Designing an antibody Fv against a Deinococcus DUF104 protein

The target is a DUF104 domain-containing protein from Deinococcus, possibly just one domain of it. Its site combines a helical stretch from D54 to T70, strand residues M34, V37 and I39, and loop residues including E24, V26 and T44 to P49. All structures here, and all gains or losses in binding, come from computation rather than experiment.

Target sequence: MVLKTEVYRGKTIEVRAVAAHEPEVVGSGVVGSMVEVLIDGQATAGPQPLPTLDVMEIYLQSARNHIDHTQ

Starting Fv, the first lead: VH: EVQLLESGGGLVQPGGSLRLSCAASGFYGIFDFENWVRQAPGKGLEWVSSIGILSGITYYADSLKGRFTISRDNSKNTLYLQMNSLRAEDTAVYYCARSRVLYIYIWGQGTLVTVSS VL: QSVLTQPPSASGTPGQRVTISCTGTSSDVDAVKSVSWYQQLPGTAPKLLIYGNSLRPSGVPNRFSGSKSGTSASLAISGLRSEDFADYYCGTFDSSGWSQVFGGGTRLEIK

Backbone model:
Amino acid sequence: MVLKTEVYRGKTIEVRAVAAHEPEVVGSGVVGSMVEVLIDGQATAGPQPLPTLDVMEIYLQSARNHIDHTQ
Amino acid sequence: EVQLLESGGGLVQPGGSLRLSCAASGFYGIFDFENWVRQAPGKGLEWVSSIGILSGITYYADSLKGRFTISRDNSKNTLYLQMNSLRAEDTAVYYCARSRVLYIYIWGQGTLVTVSS
Amino acid sequence: QSVLTQPPSASGTPGQRVTISCTGTSSDVDAVKSVSWYQQLPGTAPKLLIYGNSLRPSGVPNRFSGSKSGTSASLAISGLRSEDFADYYCGTFDSSGWSQVFGGGTRLEIK
């Protein structure tokens, strides 16, 4: 499920809900408590905690920073 | 599995220079940062600097004012901290740490830097 | 310029419950930020106990729990054991400097 999407300098940034199955995040009751941030459909390594509004902006700004410094 | 191992600490005189290394293993992604965090004897944790592993963007604590330079050689999977114009207050254990944007999830064991006459 | 304030010490007896507070001076620990907790055993490196205010990484026992309300966060440790003697640090990410920020630490003694 896509929680947020943005087009930045021709790249599509998406924040998607995922299941908490990463090795360093193991909790049986934590299904759907994580997100992945994707740039043009390429997932980041390691899901992030489910964001509040301000944390969502931090995730988006991290993706924008990556685009700015790798393009 | 991520592992971090610092090296390069030692005794150095005030005004001197030292380069710390952190050998990393394991995977990383676009949101992973590597950090230097220091701890003076008997004191708390103090963030020093970070670098985005893939982006190469660097950040520094204001208190360092250009004396320290963080860098990473991705072909060697190794993080560095170049420390110049060292002062007694730089005496600390220096930890290499891997973070995601919001939190540190792996710490190295630390390397001791002693700045003394 | 974030500041996180912790009590310098706390104590408890084996089997009891203790809480350690972490208070921000502005929006550092408010509802829009994520708090982490680190344990540092004597002579060792810190390790992550809690992230995202209340999430436990794999291998951290559920007797460690975190919570956040307003500008204050708490780490609770139930069923205290002698091996819980350590320094505990809260942390947050400060987006203004893209920096990790730590509280001053709380030394927990088990009596």
């Amino acid at each position: 499920m896509v929680l947020k999407t943005e087009v930045y300098r021709g790249k599509t940034i998406e924040v998607r809900a995922v299941a908490a199955h990463e090795p360093e995040v193991v909790g049986s009751g934590v299904v759907g408590s994580m997100v992945e941030v994707l740039i043009d459909g390429q997932a980041t390594a390691g899901p992030q905690p489910l964001p509040t509004l301000d944390v969502m902006e931090i995730y988006l700004q991290s993706a924008r920073n990556h685009i700015d410094h790798t393009q | 599995e991520v592992q971090l191992l610092e090296s390069g600490g030692g005794l150095v005189q005030p005004g001197g220079s030292l380069r710390l290394s952190c050998a990393a293993s394991g995977f990383y992604g676009i949101f992973d940062f590597e950090n230097w965090v220091r701890q003076a004897p008997g004191k708390g944790l103090e963030w020093v600097s970070s670098i985005g592993i893939l982006s190469g963007i660097t950040y520094y604590a204001d208190s360092l004012k250009g004396r320290f330079t963080i860098s990473r050689d991705n072909s060697k999977n190794t993080l560095y901290l170049q420390m110049n114009s060292l002062r007694a207050e730089d005496t600390a254990v220096y930890y290499c740490a891997r973070s995601r944007v919001l939190y540190i999830y792996i710490w190295g064991q630390g390397t001791l830097v002693t700045v003394s006459s | 310029q974030s500041v996180l304030t912790q009590p310098p010490s706390a104590s408890g007896t084996p089997g009891q419950r203790v809480t350690i507070s972490c208070t921000g001076t502005s929006s550092d620990v408010d509802a829009v930020k994520s708090v982490s907790w680190y344990q540092q055993l004597p002579g060792t490196a810190p390790k992550l106990l809690i992230y995202g205010n209340s999430l436990r990484p794999s291998g951290v026992p559920n007797r460690f729990s975190g919570s956040k309300s307003g500008t204050s966060a708490s780490l609770a440790i139930s069923g205290l054991r002698s091996e819980d003697f350590a320094d505990y640090y809260c942390g947050t990410f400060d987006s203004s400097g893209w920096s990790q920020v730590f509280g001053g630490g709380t030394r927990l003694e088990i009596k």

Binder residues are marked VH or VL, and unmarked residues belong to the target. Numbering runs sequentially along each chain and follows no antibody scheme.

1. Is the design with VH F31->L and VL K33->P a poorer binder than the starting Fv? Prediction: No, it is a far better one. In CDR-H1, VH L31 keeps T44 and S62 but trades V37 and Q48 for A63 and H66, and neighbouring VH I30 gains a backbone hydrogen bond with T44. In CDR-L1, VL P33 rests against I58, where lysine had no lasting contact. Either change could contribute, and both carry forward in the new lead.

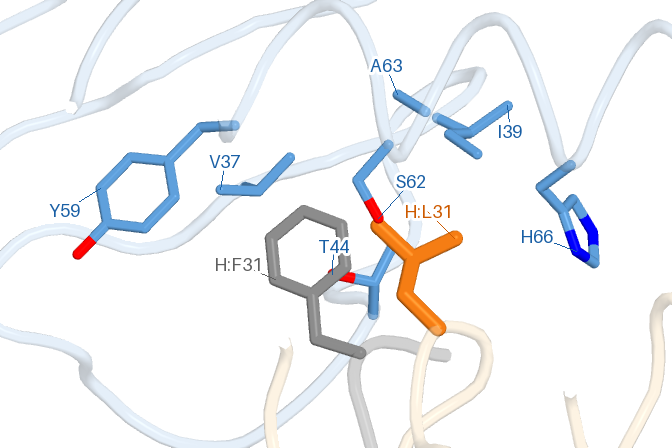
VH F31->L near T44, S62, A63 and H66, with the old side chain gray, the new one orange and target residues blue. These views use one predicted model apiece and draw its polar contacts as dashes; some don't hold up in repeat predictions, and the text doesn't count them.

2. True or false: VH I30->L with VL W98->K would cost the Fv some binding. Prediction: True, much is lost. VH L30 still touches T44, but loses H66 and the backbone hydrogen bond. In CDR-L3, tryptophan lay against Q61 and S62, whereas the flexible lysine finds no steady partner. Both changes remove contacts, so the blame cannot be assigned.

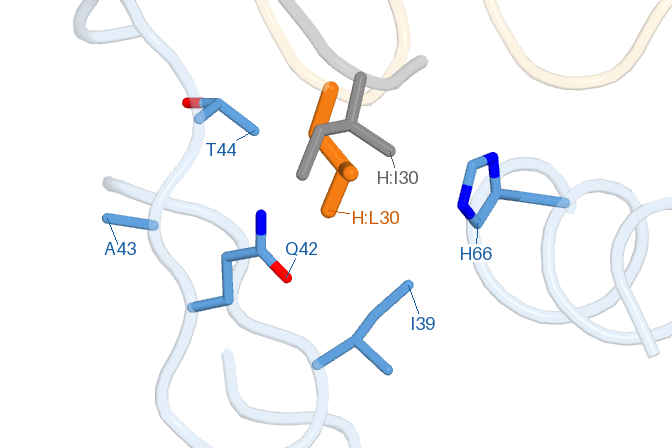
VH I30->L near T44 and H66.

3. How is binding affected by VH L102->F with VL R56->N? Prediction: Very negatively. VH L102 in CDR-H3 sat against V55, I58 and Y59, and VL R56 in CDR-L2 touched V26. The variant has no reliably modelled placement, so its contacts are unknown. Phenylalanine may crowd the helix, but the lost arginine could also matter.

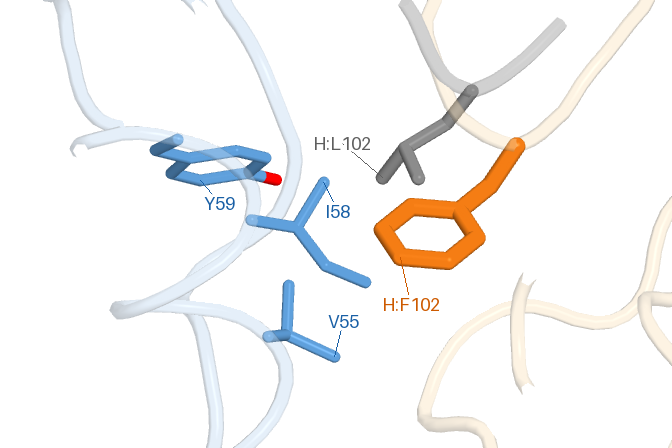
VH L102->F beside V55, I58 and Y59.

4. Does VH Y59->L with VL L55->I make a poorer binder than the current lead? Prediction: Yes, far poorer. VH Y59 in CDR-H2 only grazed N65, and leucine makes no stable contact. VL I55 in CDR-L2 keeps M34 and P49 and adds E24. These local differences explain little, but elsewhere the T44 backbone bond disappears, as do the contacts of VL F93 with I58 and VL W98 with Q61. The changes may disturb how the loops sit.

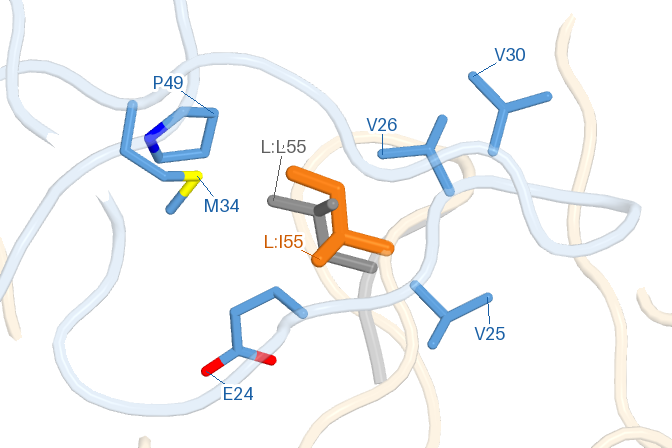
VL L55->I near E24, M34 and P49.

5. True or false: VH I57->S with VL D30->K would sacrifice binding. Prediction: True, binding is lost. VH I57 in CDR-H2 spans N65 and H69, while the smaller serine reaches only H69. VL D30 in CDR-L1 lay near the like-charged D54, so lysine might seem attractive, yet it forms no lasting contact. Any relief from repulsion appears insufficient to offset what the pair gives up.

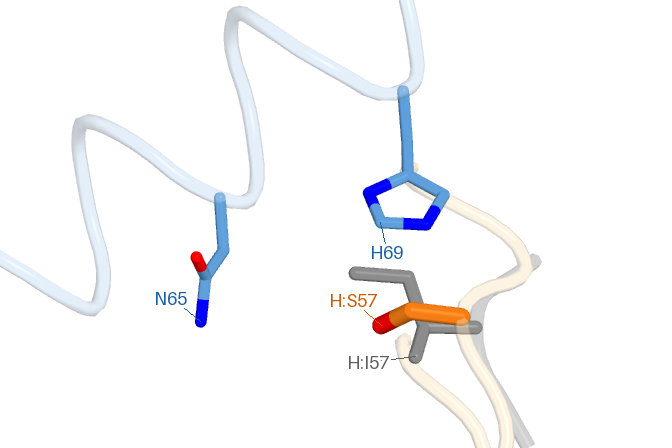
VH I57->S beside N65 and H69.

6. What does VH R100->K do to binding? Prediction: It weakens it. This CDR-H3 arginine rests on A45, whereas lysine only skims A45, G46 and Q48, and VH L31 loses S62. Both residues are positive, so arginine's longer reach and flat guanidinium group probably matter more than charge alone.

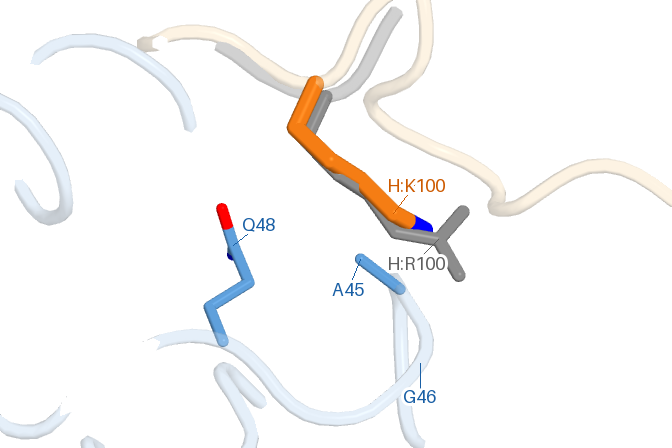
VH R100->K near A45, G46 and Q48.

7. Is the design with VL G52->V and VL W98->N a poorer binder than the current lead? Prediction: Yes, by a wide margin. Valine in CDR-L2 firms up glycine's faint contact with P49, but asparagine loses tryptophan's hold on Q61 and S62. The T44 backbone bond and the contact of VL F93 with I58 also go. As in design 2, losing the broad indole ring is a plausible cause, though neither design isolates it.

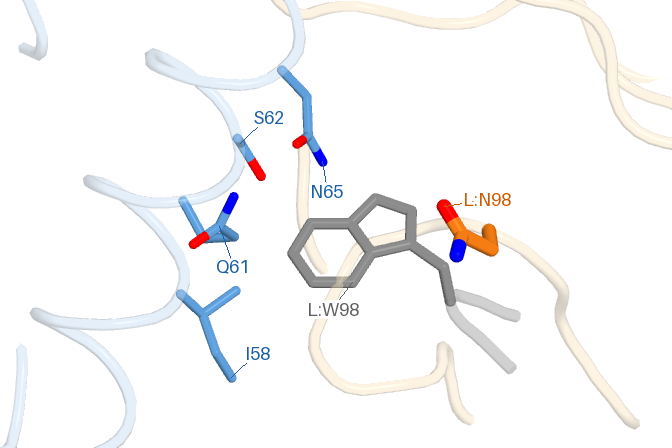
VL W98->N near Q61 and S62.

8. True or false: VH V101->R with VL P33->T would give up some binding. Prediction: True, a great deal. VH V101 in CDR-H3 brushed I58 and S62, and VL P33 leaned on I58. No dependable bound arrangement emerges for the variant. A long, charged arginine may fit badly beside this nonpolar patch, or the light-chain loop may need proline's rigidity.

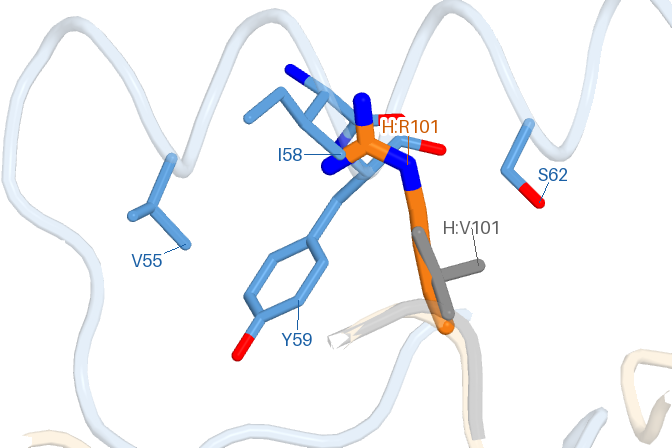
VH V101->R, overlaid on the earlier design's pose, near I58 and S62.

9. How does binding respond to VL F93->D? Prediction: Very badly. This CDR-L3 phenylalanine lies against I58, and with aspartate the model cannot place the Fv with confidence. The single change points directly to this position. A short, charged side chain probably cannot replace the ring's nonpolar surface, and would be costly to shield from water.

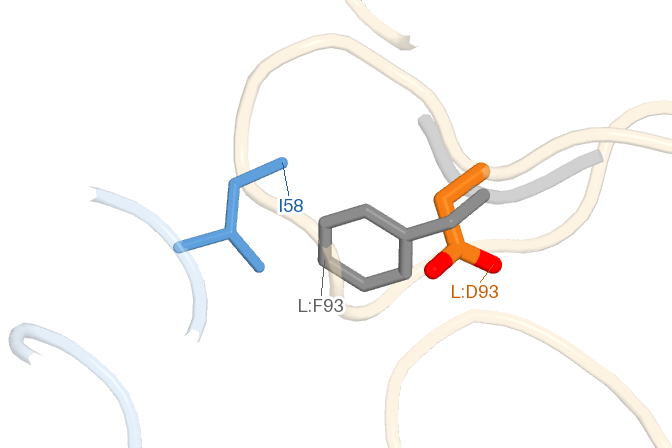
VL F93->D beside I58.

10. Does VH L54->F with VL Y51->R bind more poorly than the current lead? Prediction: Yes, much more poorly. VH L54 in CDR-H2 sat against H66, but phenylalanine only grazes H66 and T70. The framework residue VL Y51 covered P49, and arginine exchanges that for a hydrogen bond to the P47 backbone. VH L102 also loses V55. The new bond apparently cannot make up for the lost packing.

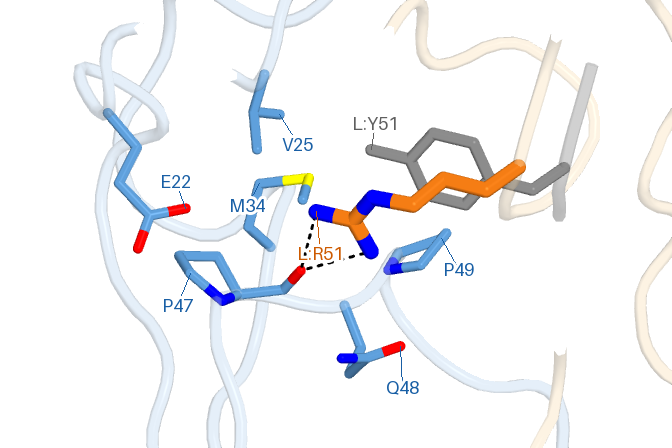
VL Y51->R near P47 and P49.

11. True or false: VH L54->V would cost the Fv some binding. Prediction: False; it gains binding. Valine touches H66 just as leucine did, so the contacts do not explain the gain. A compact side chain may suit this spot, which would also fit phenylalanine's looser contact in design 10. VH V54 carries forward in the new lead.

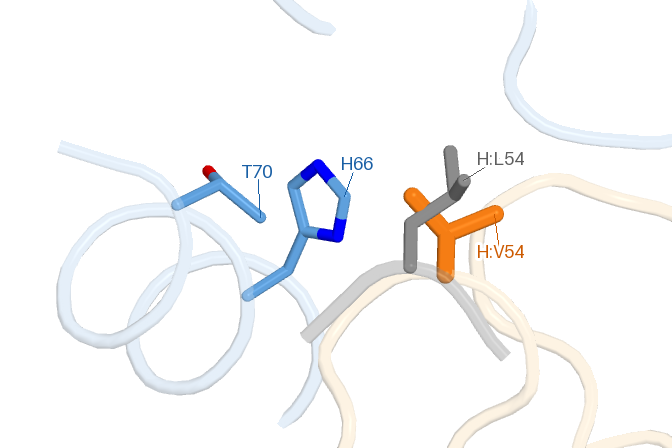
VH L54->V beside H66 and T70.

12. How is binding affected by VH L102->N? Prediction: Very negatively. Leucine contacts I58 and Y59 in the current lead. Asparagine stays against Y59 and hydrogen-bonds to it, but lets go of I58, as do VH V101 and VL P33. With design 3, this suggests that the position needs both leucine's nonpolar character and its shape.

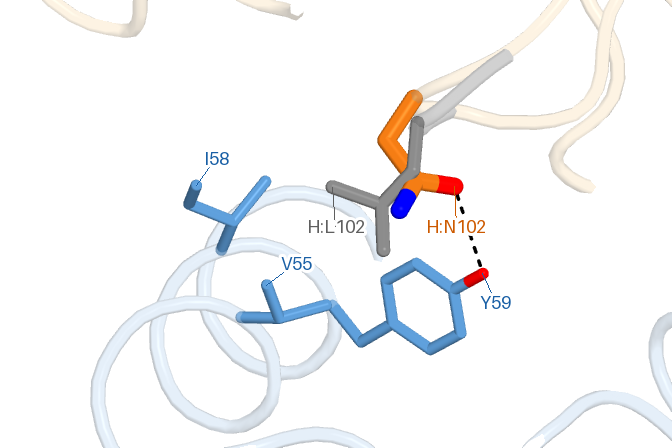
VH L102->N beside V55, I58 and Y59.

13. Is the design with VH I57->A and VH R100->K a poorer binder than the current lead? Prediction: Yes, far poorer. Alanine keeps H69 but loses N65, and lysine again only skims A45, G46 and Q48. A new hydrogen bond from VH Y59 to N65 does not rescue the design. The predicted loss exceeds that for lysine alone in design 6, suggesting that trimming VH I57 also hurts, although the lead has since changed.

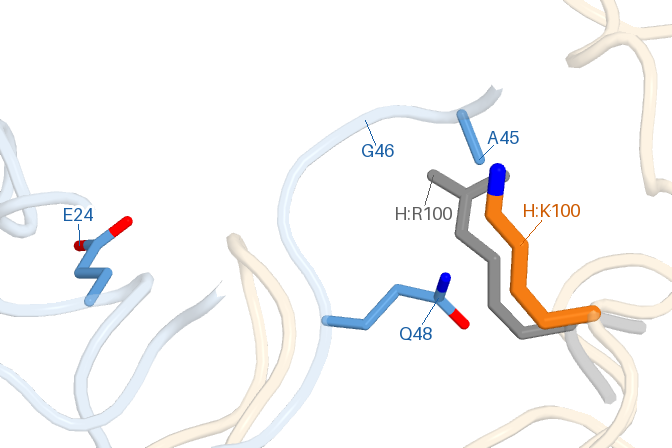
VH R100->K near E24, A45, G46 and Q48.

14. True or false: VH F27->S with VH I30->T would forfeit binding. Prediction: False; binding improves. Neither residue at VH 27 in CDR-H1 holds a target contact. VH T30 keeps isoleucine's contacts with T44 and H66, including the T44 backbone bond, so the contacts leave the gain unexplained. Threonine and isoleucine both branch at the beta carbon, unlike the leucine of design 2, which may help preserve the backbone geometry. Both changes carry forward in the new lead.

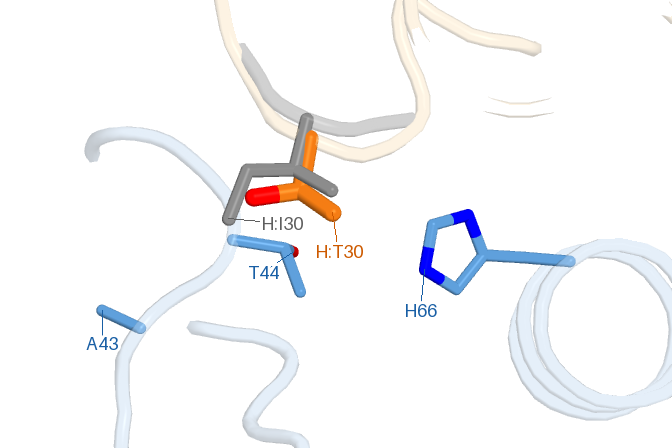
VH I30->T near A43, T44 and H66.

15. What does VH L31->F do to binding? Prediction: It weakens it greatly. The restored phenylalanine keeps leucine's T44, S62, A63 and H66 contacts, and adds V37, I39 and a backbone bond with T44. However, VH R100 loses A45 and VH V101 loses I58. The larger ring may win local contacts by unseating CDR-H3. This isolated reversal suggests that leucine contributed to the gain in design 1.

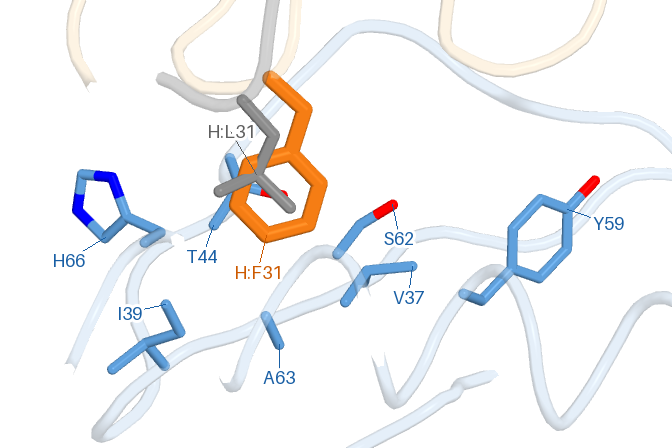
VH L31->F among V37, I39, T44, S62, A63 and H66.

16. Does VH L31->N with VH I57->N make a poorer binder than the current lead? Prediction: Yes, a far poorer one. VH L31 nestled among T44, S62, A63 and H66, while VH I57 covered N65 and H69. The variant yields no trustworthy model of the complex. Two polar amides probably substitute badly for this nonpolar packing, but their shares cannot be separated.

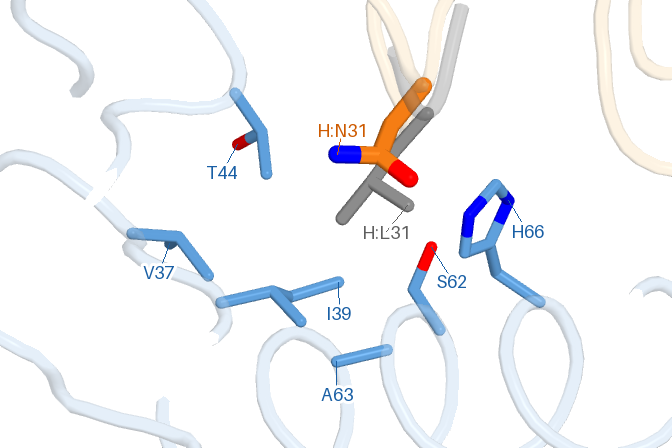
VH L31->N, overlaid on the earlier design's pose, near T44, S62, A63 and H66.

17. True or false: VL G52->D with VL F93->Q would cost the Fv some binding. Prediction: True, the loss is large. Aspartate meets P49 more fully than glycine did, but glutamine loses I58 and the Fv shifts on the target. VH T30 loses H66, VH R100 loses A45, and VH L31 slips from A63 toward V37 and A45. Given design 9, removing VL F93 is the likelier cause, though aspartate may contribute.

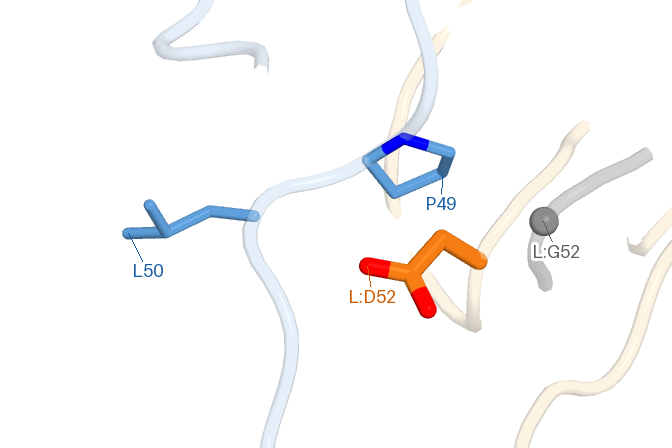
VL G52->D beside P49 and L50.

The best overall is design 14, which carries VH F27->S, VH I30->T, VH F31->L, VH L54->V and VL K33->P. Its interface is modelled with confidence, and it is predicted to bind far better than the starting Fv.

Final sequence: VH: EVQLLESGGGLVQPGGSLRLSCAASGSYGTLDFENWVRQAPGKGLEWVSSIGIVSGITYYADSLKGRFTISRDNSKNTLYLQMNSLRAEDTAVYYCARSRVLYIYIWGQGTLVTVSS VL: QSVLTQPPSASGTPGQRVTISCTGTSSDVDAVPSVSWYQQLPGTAPKLLIYGNSLRPSGVPNRFSGSKSGTSASLAISGLRSEDFADYYCGTFDSSGWSQVFGGGTRLEIK

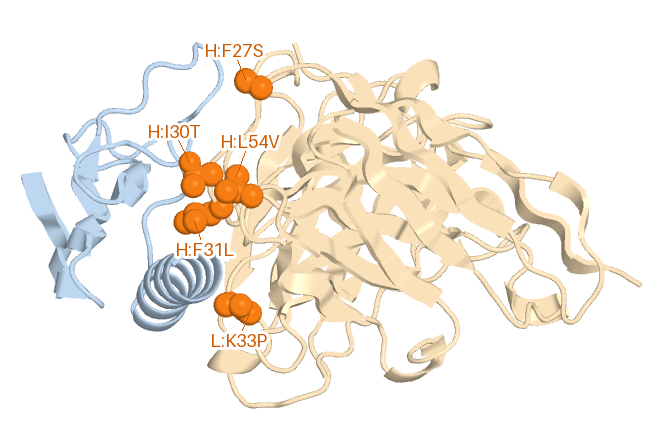
The final complex, with the target pale blue, the binder pale orange and side chains that differ from the start as orange spheres.

The predictions favor well-fitted nonpolar side chains along the target's helix. Around I58, they favor an aromatic ring at VL 93 and leucine at VH 102, supported by VH V101 and VL P33. Toward T44 and H66, they favor leucine at VH 31, compact valine at VH 54, and a beta-branched residue such as threonine at VH 30 that keeps the backbone bond. Arginine is preferred at VH 100, beside A45 and Q48. On the less direct evidence of paired changes, it is worth keeping VH I57 over N65 and H69, VL W98 over Q61 and S62, and VL Y51 and VL L55 over M34 and P49.

The predictions disfavor polar or charged replacements around I58, a bulky ring at VH 31, and trading packing for a lone hydrogen bond. Extra contacts at one position appear to be of little use when the neighbouring loops lose theirs.